# Reading an antibody interface with ribosomal protein uL23

Our starting design is an antibody Fv that sits against uL23, a protein of the large ribosomal subunit, here from Gammaproteobacteria. Every structure we will discuss is a computer model, and every effect on binding is a prediction from those models, not a measurement.

The target: MKTELYSIIKSPYLTEKVSSLMGESNQYAFKVDINATKLQVKKAIEGYFSVDVEDVNIIKVKGKTKRSRYRIRKKSDWKKAYVKLADGQSIEVTSE

The starting design: VH: EVQLVESGGGLVQPGGSLRLSCAASGFTFRYYKIHWVRQAPGKGLEWVGLIIVMFRYLIYDPKFQDRATISADNSKNTAYLQMNSLRAEDTAVYYCARGPGFYLDYWGQGTLVTVSS VL: DIQMTQSPSSLSASVGDRVTITCRASRDIGNNLNWYQQKPGKAPKVLIYYASNLAEGVPSRFSGSGSGTDYTLTISSLQPEDFATYYCLQDKHNPATFGQGTKVEIK

Structure prediction before any mutation:
């Protein structure tokens, strides 16, 4: 059993740009694990939602440096995945 | 250790309501689906619905959709099943179960709901 | 809704017997078929997931096979602790649906 596979998806990722893609091309965006592969993302989304995933595109996003009054922290790198579903399928996804 | 514990069952009059709770521990709650499954005495298993916790995404068997509400509170690691307009045929043991994808790997012990005049 | 039909509804068998239970879906479920064991008064326990994968901690005498609409659970040599009711479940199509169950009893 591979419970770790289903922890690959970290959250929905909704921005103004992503909302436009959802309306035009049946694509959905997710924040995913830094070590996620396209196949892992495909399997996880299909398992969560019982849908057929046609395509996955993954983009690595570099972490930003964040300052507080008395310290500096660098945020971790992360990945976002754009997932295209088969025609006639949809997911209603809201922000976390 | 993964645990699911149902509570909130009991005796209720026809037409009444109950809210069942499913307290989870030993895993990262937001990464999983929580299913509700019931079993009338001497009968088979019947799927009620689920929540995909991370997305608050709900799927119901249509026969329950007008009178069942599934929800979750991630801060309390707890899922809920609210049932309204209860009837005698709703008498059953109600289970919650965890779903990492295509199957239910851990189940609670169940909580009995009895609907009787 | 996908109807799941198990056969047989019940059977009697002796320790050591080979037991075969079938589950038929009303349409293709793409190997999203799971098997559960339930003993009286207890919660179900997963045996097989995705048609043929043995769940963690499940003895190797259990196996699953099949594809499309026809699936089989096999117990190669029945043990005393295997007398229980067995259910298949599909969750490819909403709503998820269980078979009606197969009760395995001691002969």
């Amino acid at each position: 059993m591979k419970t770790e596979l289903y922890s690959i998806i970290k959250s929905p990722y909704l921005t103004e740009k992503v909302s436009s893609l959802m309306g035009e091309s049946n694509q959905y965006a997710f924040k995913v694990d830094i070590n996620a592969t396209k196949l892992q993302v495909k399997k996880a989304i299909e398992g969560y939602f019982s849908v057929d995933v046609e395509d996955v595109n993954i983009i690595k996003v570099k972490g930003k440096t964040k300052r507080s009054r008395y310290r500096i922290r660098k945020k971790s790198d992360w990945k976002k995945a754009y997932v295209k579903l088969a025609d006639g399928q949809s997911i209603e996804v809201t922000s976390e | 250790e993964v645990q699911l514990v149902e509570s909130g069952g009991g005796l209720v009059q026809p037409g009444g309501s109950l809210r069942l709770s499913c307290a989870a521990s030993g895993f990262t709650f937001r990464y999983y689906k929580i299913h509700w499954v019931r079993q009338a005495p001497g009968k088979g298993l019947e799927w009620v619905g689920l929540i995909i916790v991370m997305f608050r995404y709900l799927i119901y068997d249509p026969k329950f959709q007008d009178r069942a509400t599934i929800s979750a509170d991630n801060s309390k690691n707890t899922a809920y099943l609210q049932m309204n307009s209860l009837r005698a045929e709703d008498t059953a043991v109600y289970y919650c179960a965890r779903g990492p994808g295509f199957y239910l790997d851990y189940w609670g012990q169940g909580t009995l709901v009895t609907v009787s005049s | 809704d996908i109807q799941m039909t198990q056969s047989p509804s019940s059977l009697s068998a002796s320790v050591g017997d080979r037991v075969t239970i079938t589950c038929r879906a009303s349409r293709d479920i793409g190997n999203n078929l799971n098997w559960y064991q339930q003993k009286p008064g207890k919660a179900p326990k997963v045996l097989i997931y995705y048609a043929s994968n043995l769940a963690e901690g499940v003895p190797s005498r259990f196996s699953g096979s099949g594809s499309g609409t026809d699936y089989t659970l096999t117990i190669s040599s029945l043990q005393p602790e295997d007398f229980a009711t067995y259910y298949c479940l599909q969750d490819k199509h909403n709503p998820a649906t269980f078979g009606q169950g197969t009760k395995v009893e001691i002969k």

Numbering runs sequentially along each chain, and antibody residues are marked VH or VL.

In the middle of the interface, CDR-H2 lies on a largely hydrophobic patch formed by target I9, P12, F30, Y48 and F49. From CDR-H1, VH R30 hydrogen-bonds to the backbone of target K10, and VH K33 to that of target G47 and Y48. CDR-H3 reaches toward the target's N-terminus, while CDR-L3 meets target S50 and D52.

Each variant is made from the best design so far and compared with it. Try calling each result as we go.

## 1. VH Y57D + VL D91S

We begin with VH Y57, in CDR-H2, which rests against target F49, I91 and E92, and VL D91, in CDR-L3, whose backbone hydrogen-bonds to target S50. They become aspartate and serine.

The variant ranks far worse and yields no reliable binding mode. Replacing a ring with a carboxylate beside hydrophobic residues and a glutamate is a plausible cause, but we cannot separate the two mutations.

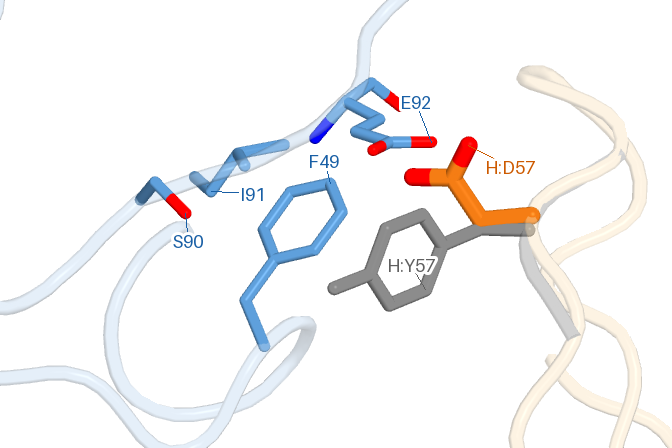
VH Y57D, laid onto the earlier design's pose near target F49, I91 and E92, with the old side chain gray, the new one orange and target residues blue. In every panel, a dashed line is a polar contact in that particular model; the text follows the consensus of the predictions, so the two can differ.

## 2. VH I52M

VH I52, also in CDR-H2, leans on the rings of target Y48 and F49. Methionine is similarly hydrophobic, but longer and unbranched.

This mutation is predicted to impair binding severely, and the complex can no longer be placed with confidence. Perhaps the space beside those rings cannot take a longer side chain.

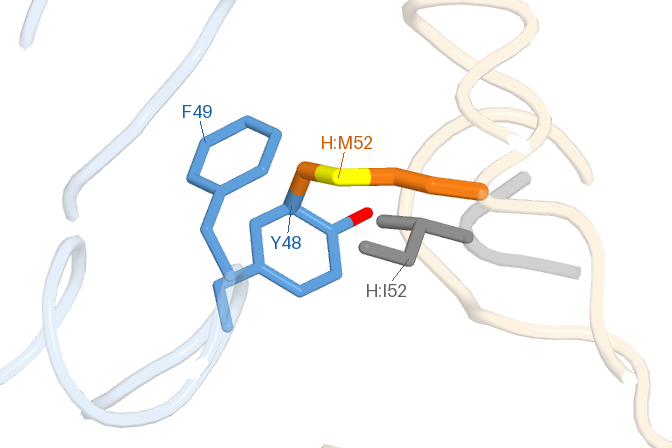
VH I52M beside target Y48 and F49.

## 3. VH F55L + VH Y103E

VH F55 nestles among target I9, S11, P12, F30, Y48 and F49, while VH Y103, in CDR-H3, touches target M1. We exchange these aromatics for leucine and glutamate.

The pair underperforms badly in silico, leaving no trustworthy pose. Hydrophobic surface shrinks at both sites, so either mutation could be responsible.

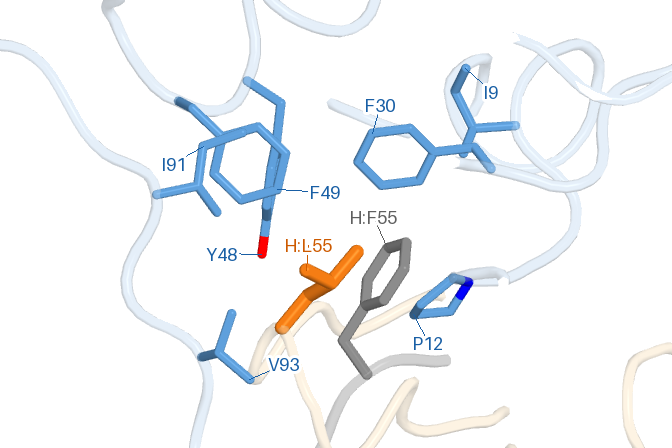
VH F55L among target I9, P12, F30, Y48 and F49.

## 4. VH F55L

Now take the leucine alone, replacing the phenylalanine at the center of that patch.

It ranks worse. VH L55 still meets target S11, P12 and F49, but loses I9, F30 and Y48. VH R30 also gives up its bond to target K10, although VH Y57 gains one to the backbone of target E92. Leucine seems too small to span the patch. The milder setback suggests that VH Y103E added to the previous one.

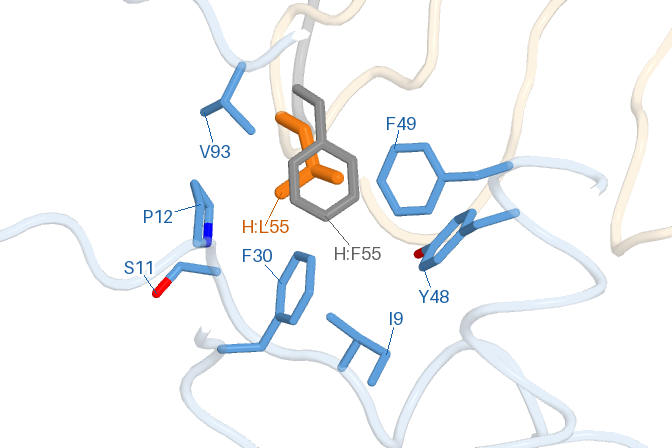
VH F55L with target I9, S11, P12, F30, Y48 and F49.

## 5. VH Y103I

What about VH Y103 by itself? Its only partner is target M1, and isoleucine offers a branched hydrocarbon in place of the ring.

Binding is predicted to be greatly impaired, and no dependable pose emerges. The contact with M1 hardly explains so large an effect. The tyrosine may help support CDR-H3 or the pairing of VH with VL.

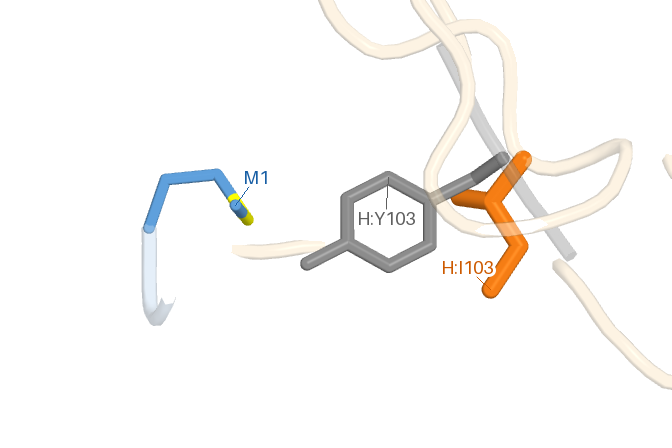
VH Y103I near target M1.

## 6. VH Y57M + VH G101S

Here methionine replaces VH Y57, the neighbor of target F49, I91 and E92. Serine replaces VH G101, in CDR-H3, which only grazes target Y6 and G47.

This variant ranks far worse, with its position on the target left uncertain. Position 57 may need a flat ring, or the loop may need glycine's small size and backbone freedom. The pair cannot tell us which.

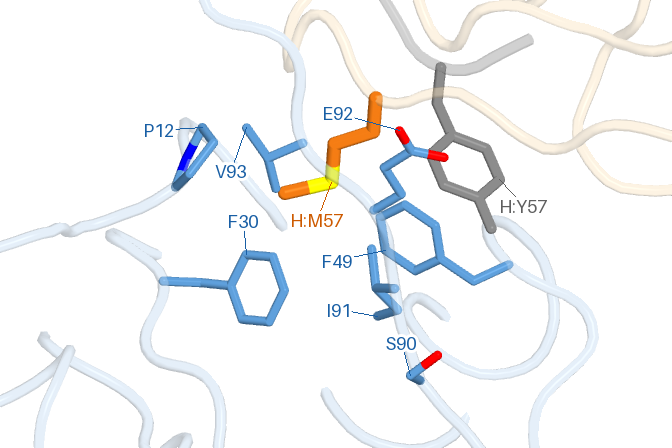
VH Y57M near target F49, I91, E92 and V93.

## 7. VH F55M

We return to VH F55 and its seat between target I9, P12, F30, Y48 and F49, this time with flexible methionine.

The result is heavy underperformance in silico, without a convincing pose. Taken with the leucine, this suggests that hydrophobicity alone is not enough: the patch appears to want a broad, rigid ring.

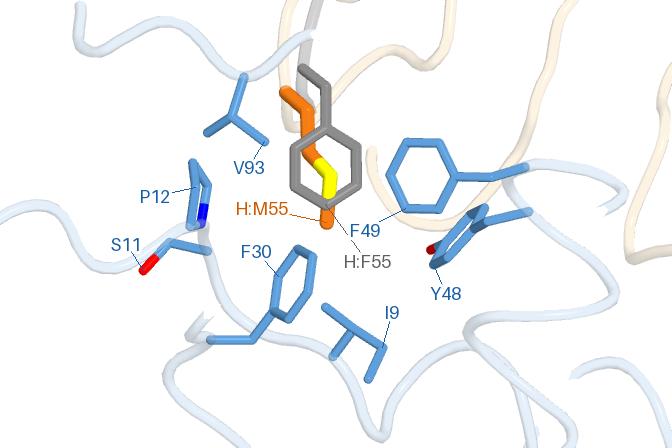
VH F55M among target I9, P12, F30, Y48 and F49.

## 8. VH P100N

VH P100, in CDR-H3, lies against target Y6. Asparagine brings a polar side chain and removes proline's constraint on the backbone.

The mutation is predicted to improve binding, and we carry it forward. VH N100 itself only brushes target Y6, but the backbone of neighboring VH G101 now hydrogen-bonds to that tyrosine. VH Y57 also gains a bond to the backbone of target E92. The benefit is probably indirect, with a freer loop settling into a better position.

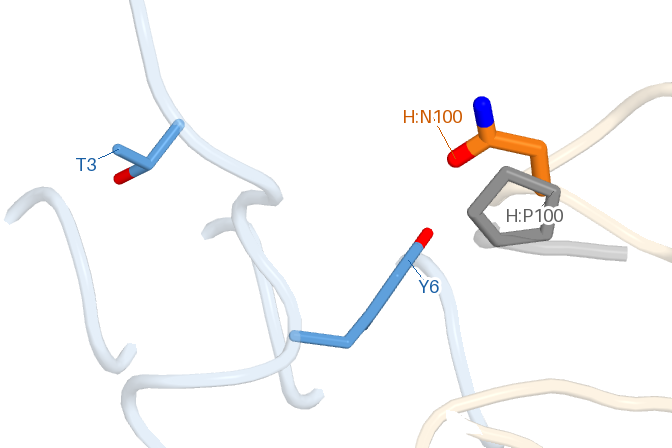
VH P100N near target T3 and Y6.

## 9. VL D91T

Over on the light chain, VL D91 makes its backbone hydrogen bond to target S50. Threonine is similar in size but uncharged.

The variant ranks about the same, so we retain aspartate. VL T91 makes the same bond, as we might expect when the backbone supplies it. The negative charge appears dispensable.

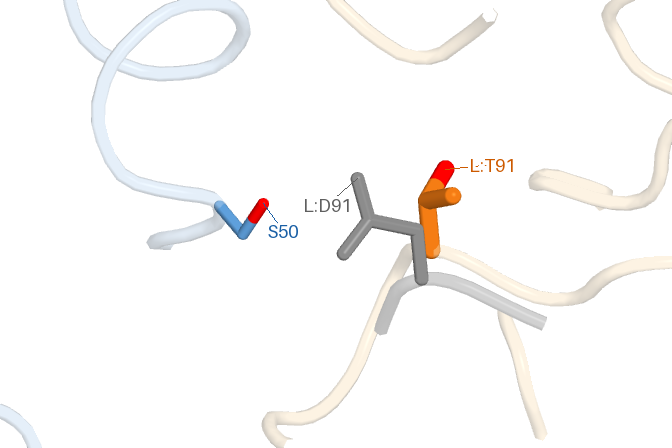
VL D91T beside target S50.

## 10. VH K33F + VH G101T

VH K33 lies along target Y48 and hydrogen-bonds to the backbone of G47 and Y48, at the end of a helix. VH G101 has its bond to target Y6. They become phenylalanine and threonine.

Together they are predicted to impair binding sharply, and we get no credible pose. Phenylalanine cannot donate lysine's hydrogen bonds, and threonine may crowd the loop. Both explanations are reasonable, but neither is isolated.

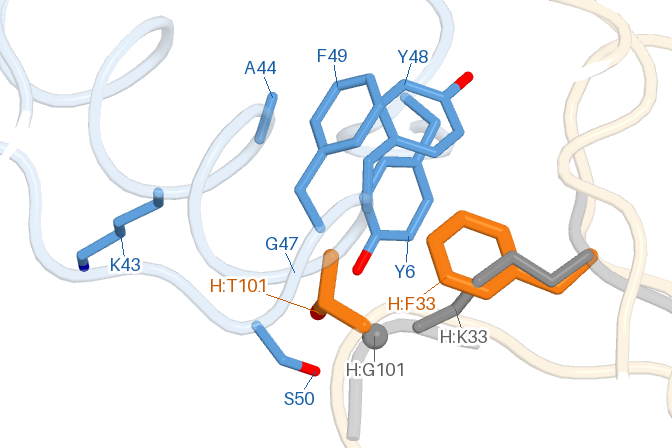
VH K33F + VH G101T, laid onto the earlier design's pose near target Y6, G47, Y48 and F49.

## 11. VH I52V + VH V53A

Next we trim two neighbors in CDR-H2. VH I52 contacts target Y48 and F49, whereas VH V53 has no lasting contact with the target.

This pair outperforms in silico and, with VH P100N retained, becomes the best design so far. VH V52 keeps only target Y48, and VH A53 just reaches target E96. Around them, VH R30 gains a salt bridge to target E96, VH K33 meets target Y6, and VH M54 meets target S11, while VH Y57 lets go of target E92.

Smaller side chains may let the loop seat differently, which would also fit the result with methionine at 52. The credit, though, belongs to the pair.

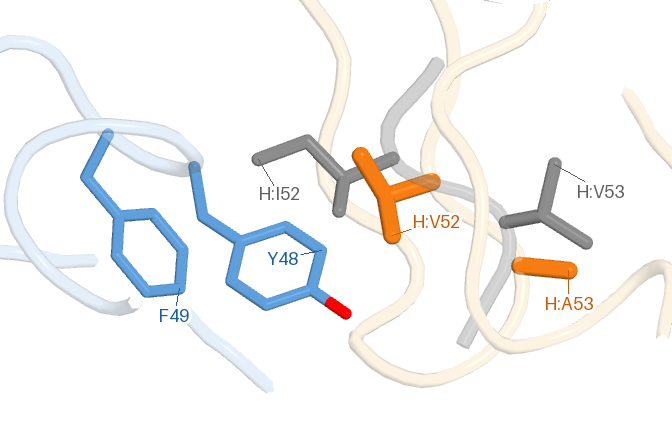
VH I52V + VH V53A beside target Y48 and F49.

## 12. VH Y57F

VH Y57 now rests on target F49 and hydrogen-bonds to its backbone. Phenylalanine removes only the hydroxyl.

Predicted binding is essentially unchanged, and the tyrosine stays. VH F57 still lies against target F49, without the hydrogen bond. VH K33 loses touch with target Y6, and VH R56 loses a bond to the backbone of target S95. The ring seems to matter more than the hydroxyl, consistent with the earlier paired variants that removed it.

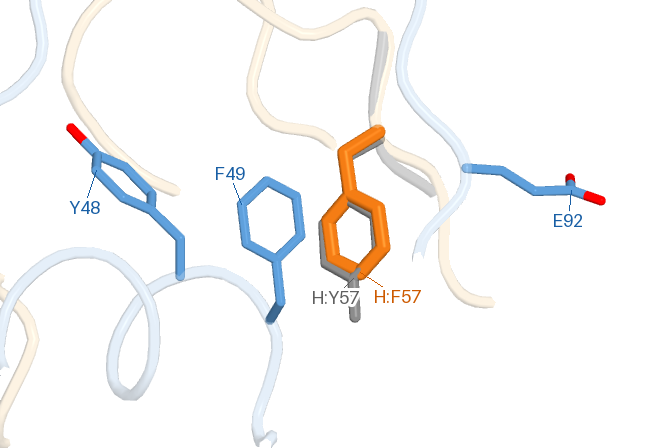
VH Y57F near target Y48, F49 and E92.

## 13. VH R30K

VH R30 hydrogen-bonds to the backbone of target K10 while lying against E96 and forming a salt bridge with it. Lysine carries the same charge.

The variant underperforms in silico. VH K30 makes no persistent target contact, and the VH K33 contact with target Y6 and the VH R56 bond to target S95 again disappear. Arginine's longer reach and branched head probably let it serve two partners in a way lysine cannot.

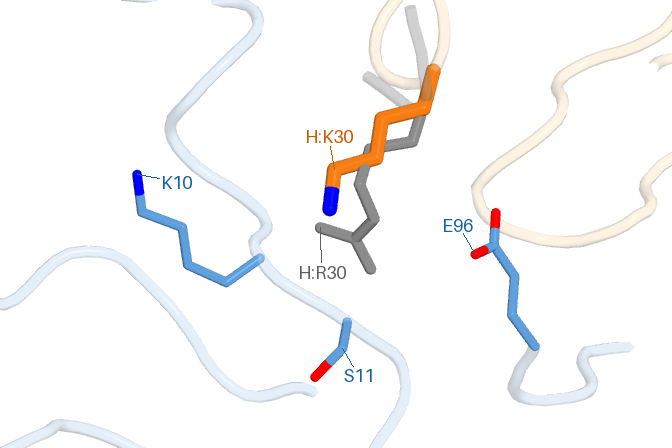
VH R30K near target K10, S11 and E96.

## 14. VL H93R

VL H93, in CDR-L3, has no stable contact with the target, although its neighbor VL K92 pairs with target D52. We replace it with arginine.

This variant ranks better and becomes the best design so far. VL R93 forms its own salt bridge with target D52, and VL N94 gains a hydrogen bond to the backbone of target F49. A long, reliably positive side chain likely reaches an acid that histidine left to its neighbor.

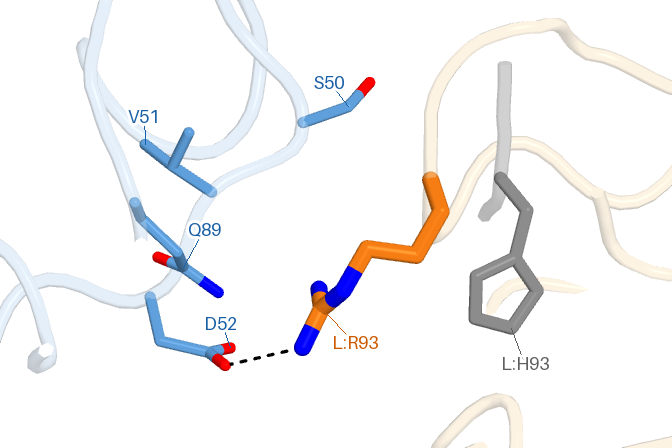
VL H93R near target S50, V51, D52 and Q89.

## 15. VL D91W + VL K92H

VL D91 bonds through its backbone to target S50, and VL K92 forms a salt bridge with target D52. They become tryptophan and histidine.

The variant ranks far worse, with no well-defined pose, so neither mutation is kept. Tryptophan may be too bulky where threonine fits, and mostly neutral histidine would be a weak partner for D52. Their separate effects remain unknown.

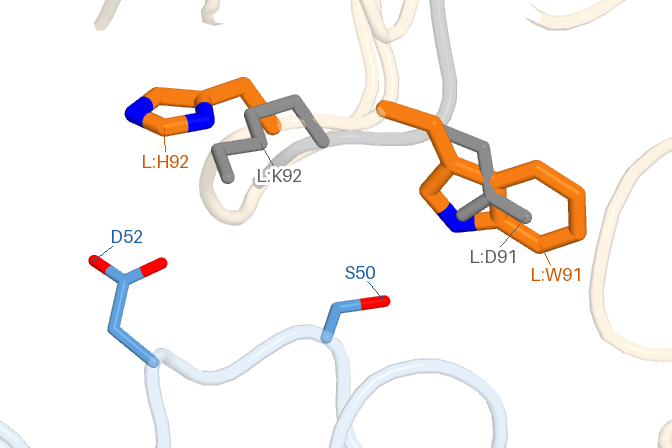
VL D91W + VL K92H near target S50 and D52.

## What this target wants

The best design overall carries VH I52V + VH V53A + VH P100N + VL H93R. It ranks far better than the starting design, and its predicted interface is moderately confident.

Its sequence: VH: EVQLVESGGGLVQPGGSLRLSCAASGFTFRYYKIHWVRQAPGKGLEWVGLIVAMFRYLIYDPKFQDRATISADNSKNTAYLQMNSLRAEDTAVYYCARGNGFYLDYWGQGTLVTVSS VL: DIQMTQSPSSLSASVGDRVTITCRASRDIGNNLNWYQQKPGKAPKVLIYYASNLAEGVPSRFSGSGSGTDYTLTISSLQPEDFATYYCLQDKRNPATFGQGTKVEIK

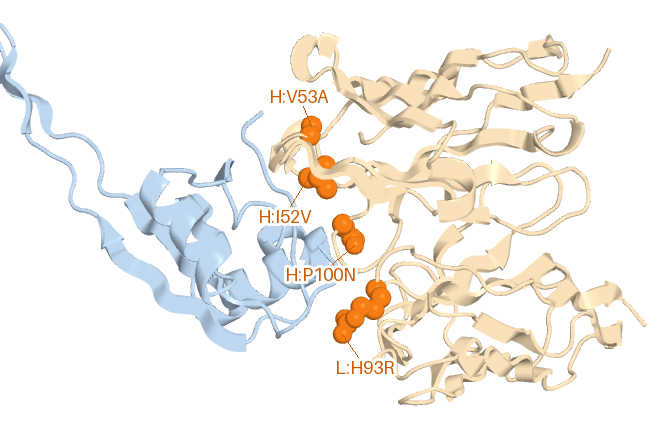
The whole final complex, with the target pale blue, the antibody pale orange and the side chains that differ from the start shown as orange spheres.

At the center, the predictions favor aromatic rings: phenylalanine at VH 55, covering target I9, P12, F30, Y48, F49 and V93, and tyrosine or phenylalanine at VH 57, against target F49. Nearby, they favor the compact combination of VH V52 and A53.

At the edges, they favor long, positive side chains. VH R30 links target K10 and E96, while VL K92 and R93 share target D52. VH K33 bonds to the helix end at target G47 and Y48 and looks worth keeping, though it was never changed alone. Backbone bonds complete the picture. VL 91 reaches target S50 with either aspartate or threonine, and VH G101 reaches target Y6 once asparagine precedes it.

The predictions argue against leucine or methionine at VH 55, methionine at VH 52, lysine at VH 30 and isoleucine at VH 103. More tentatively, since the evidence comes from paired mutations, they discourage losing the ring at VH 57, enlarging VH G101, or combining bulk at VL 91 with a loss of charge at VL 92.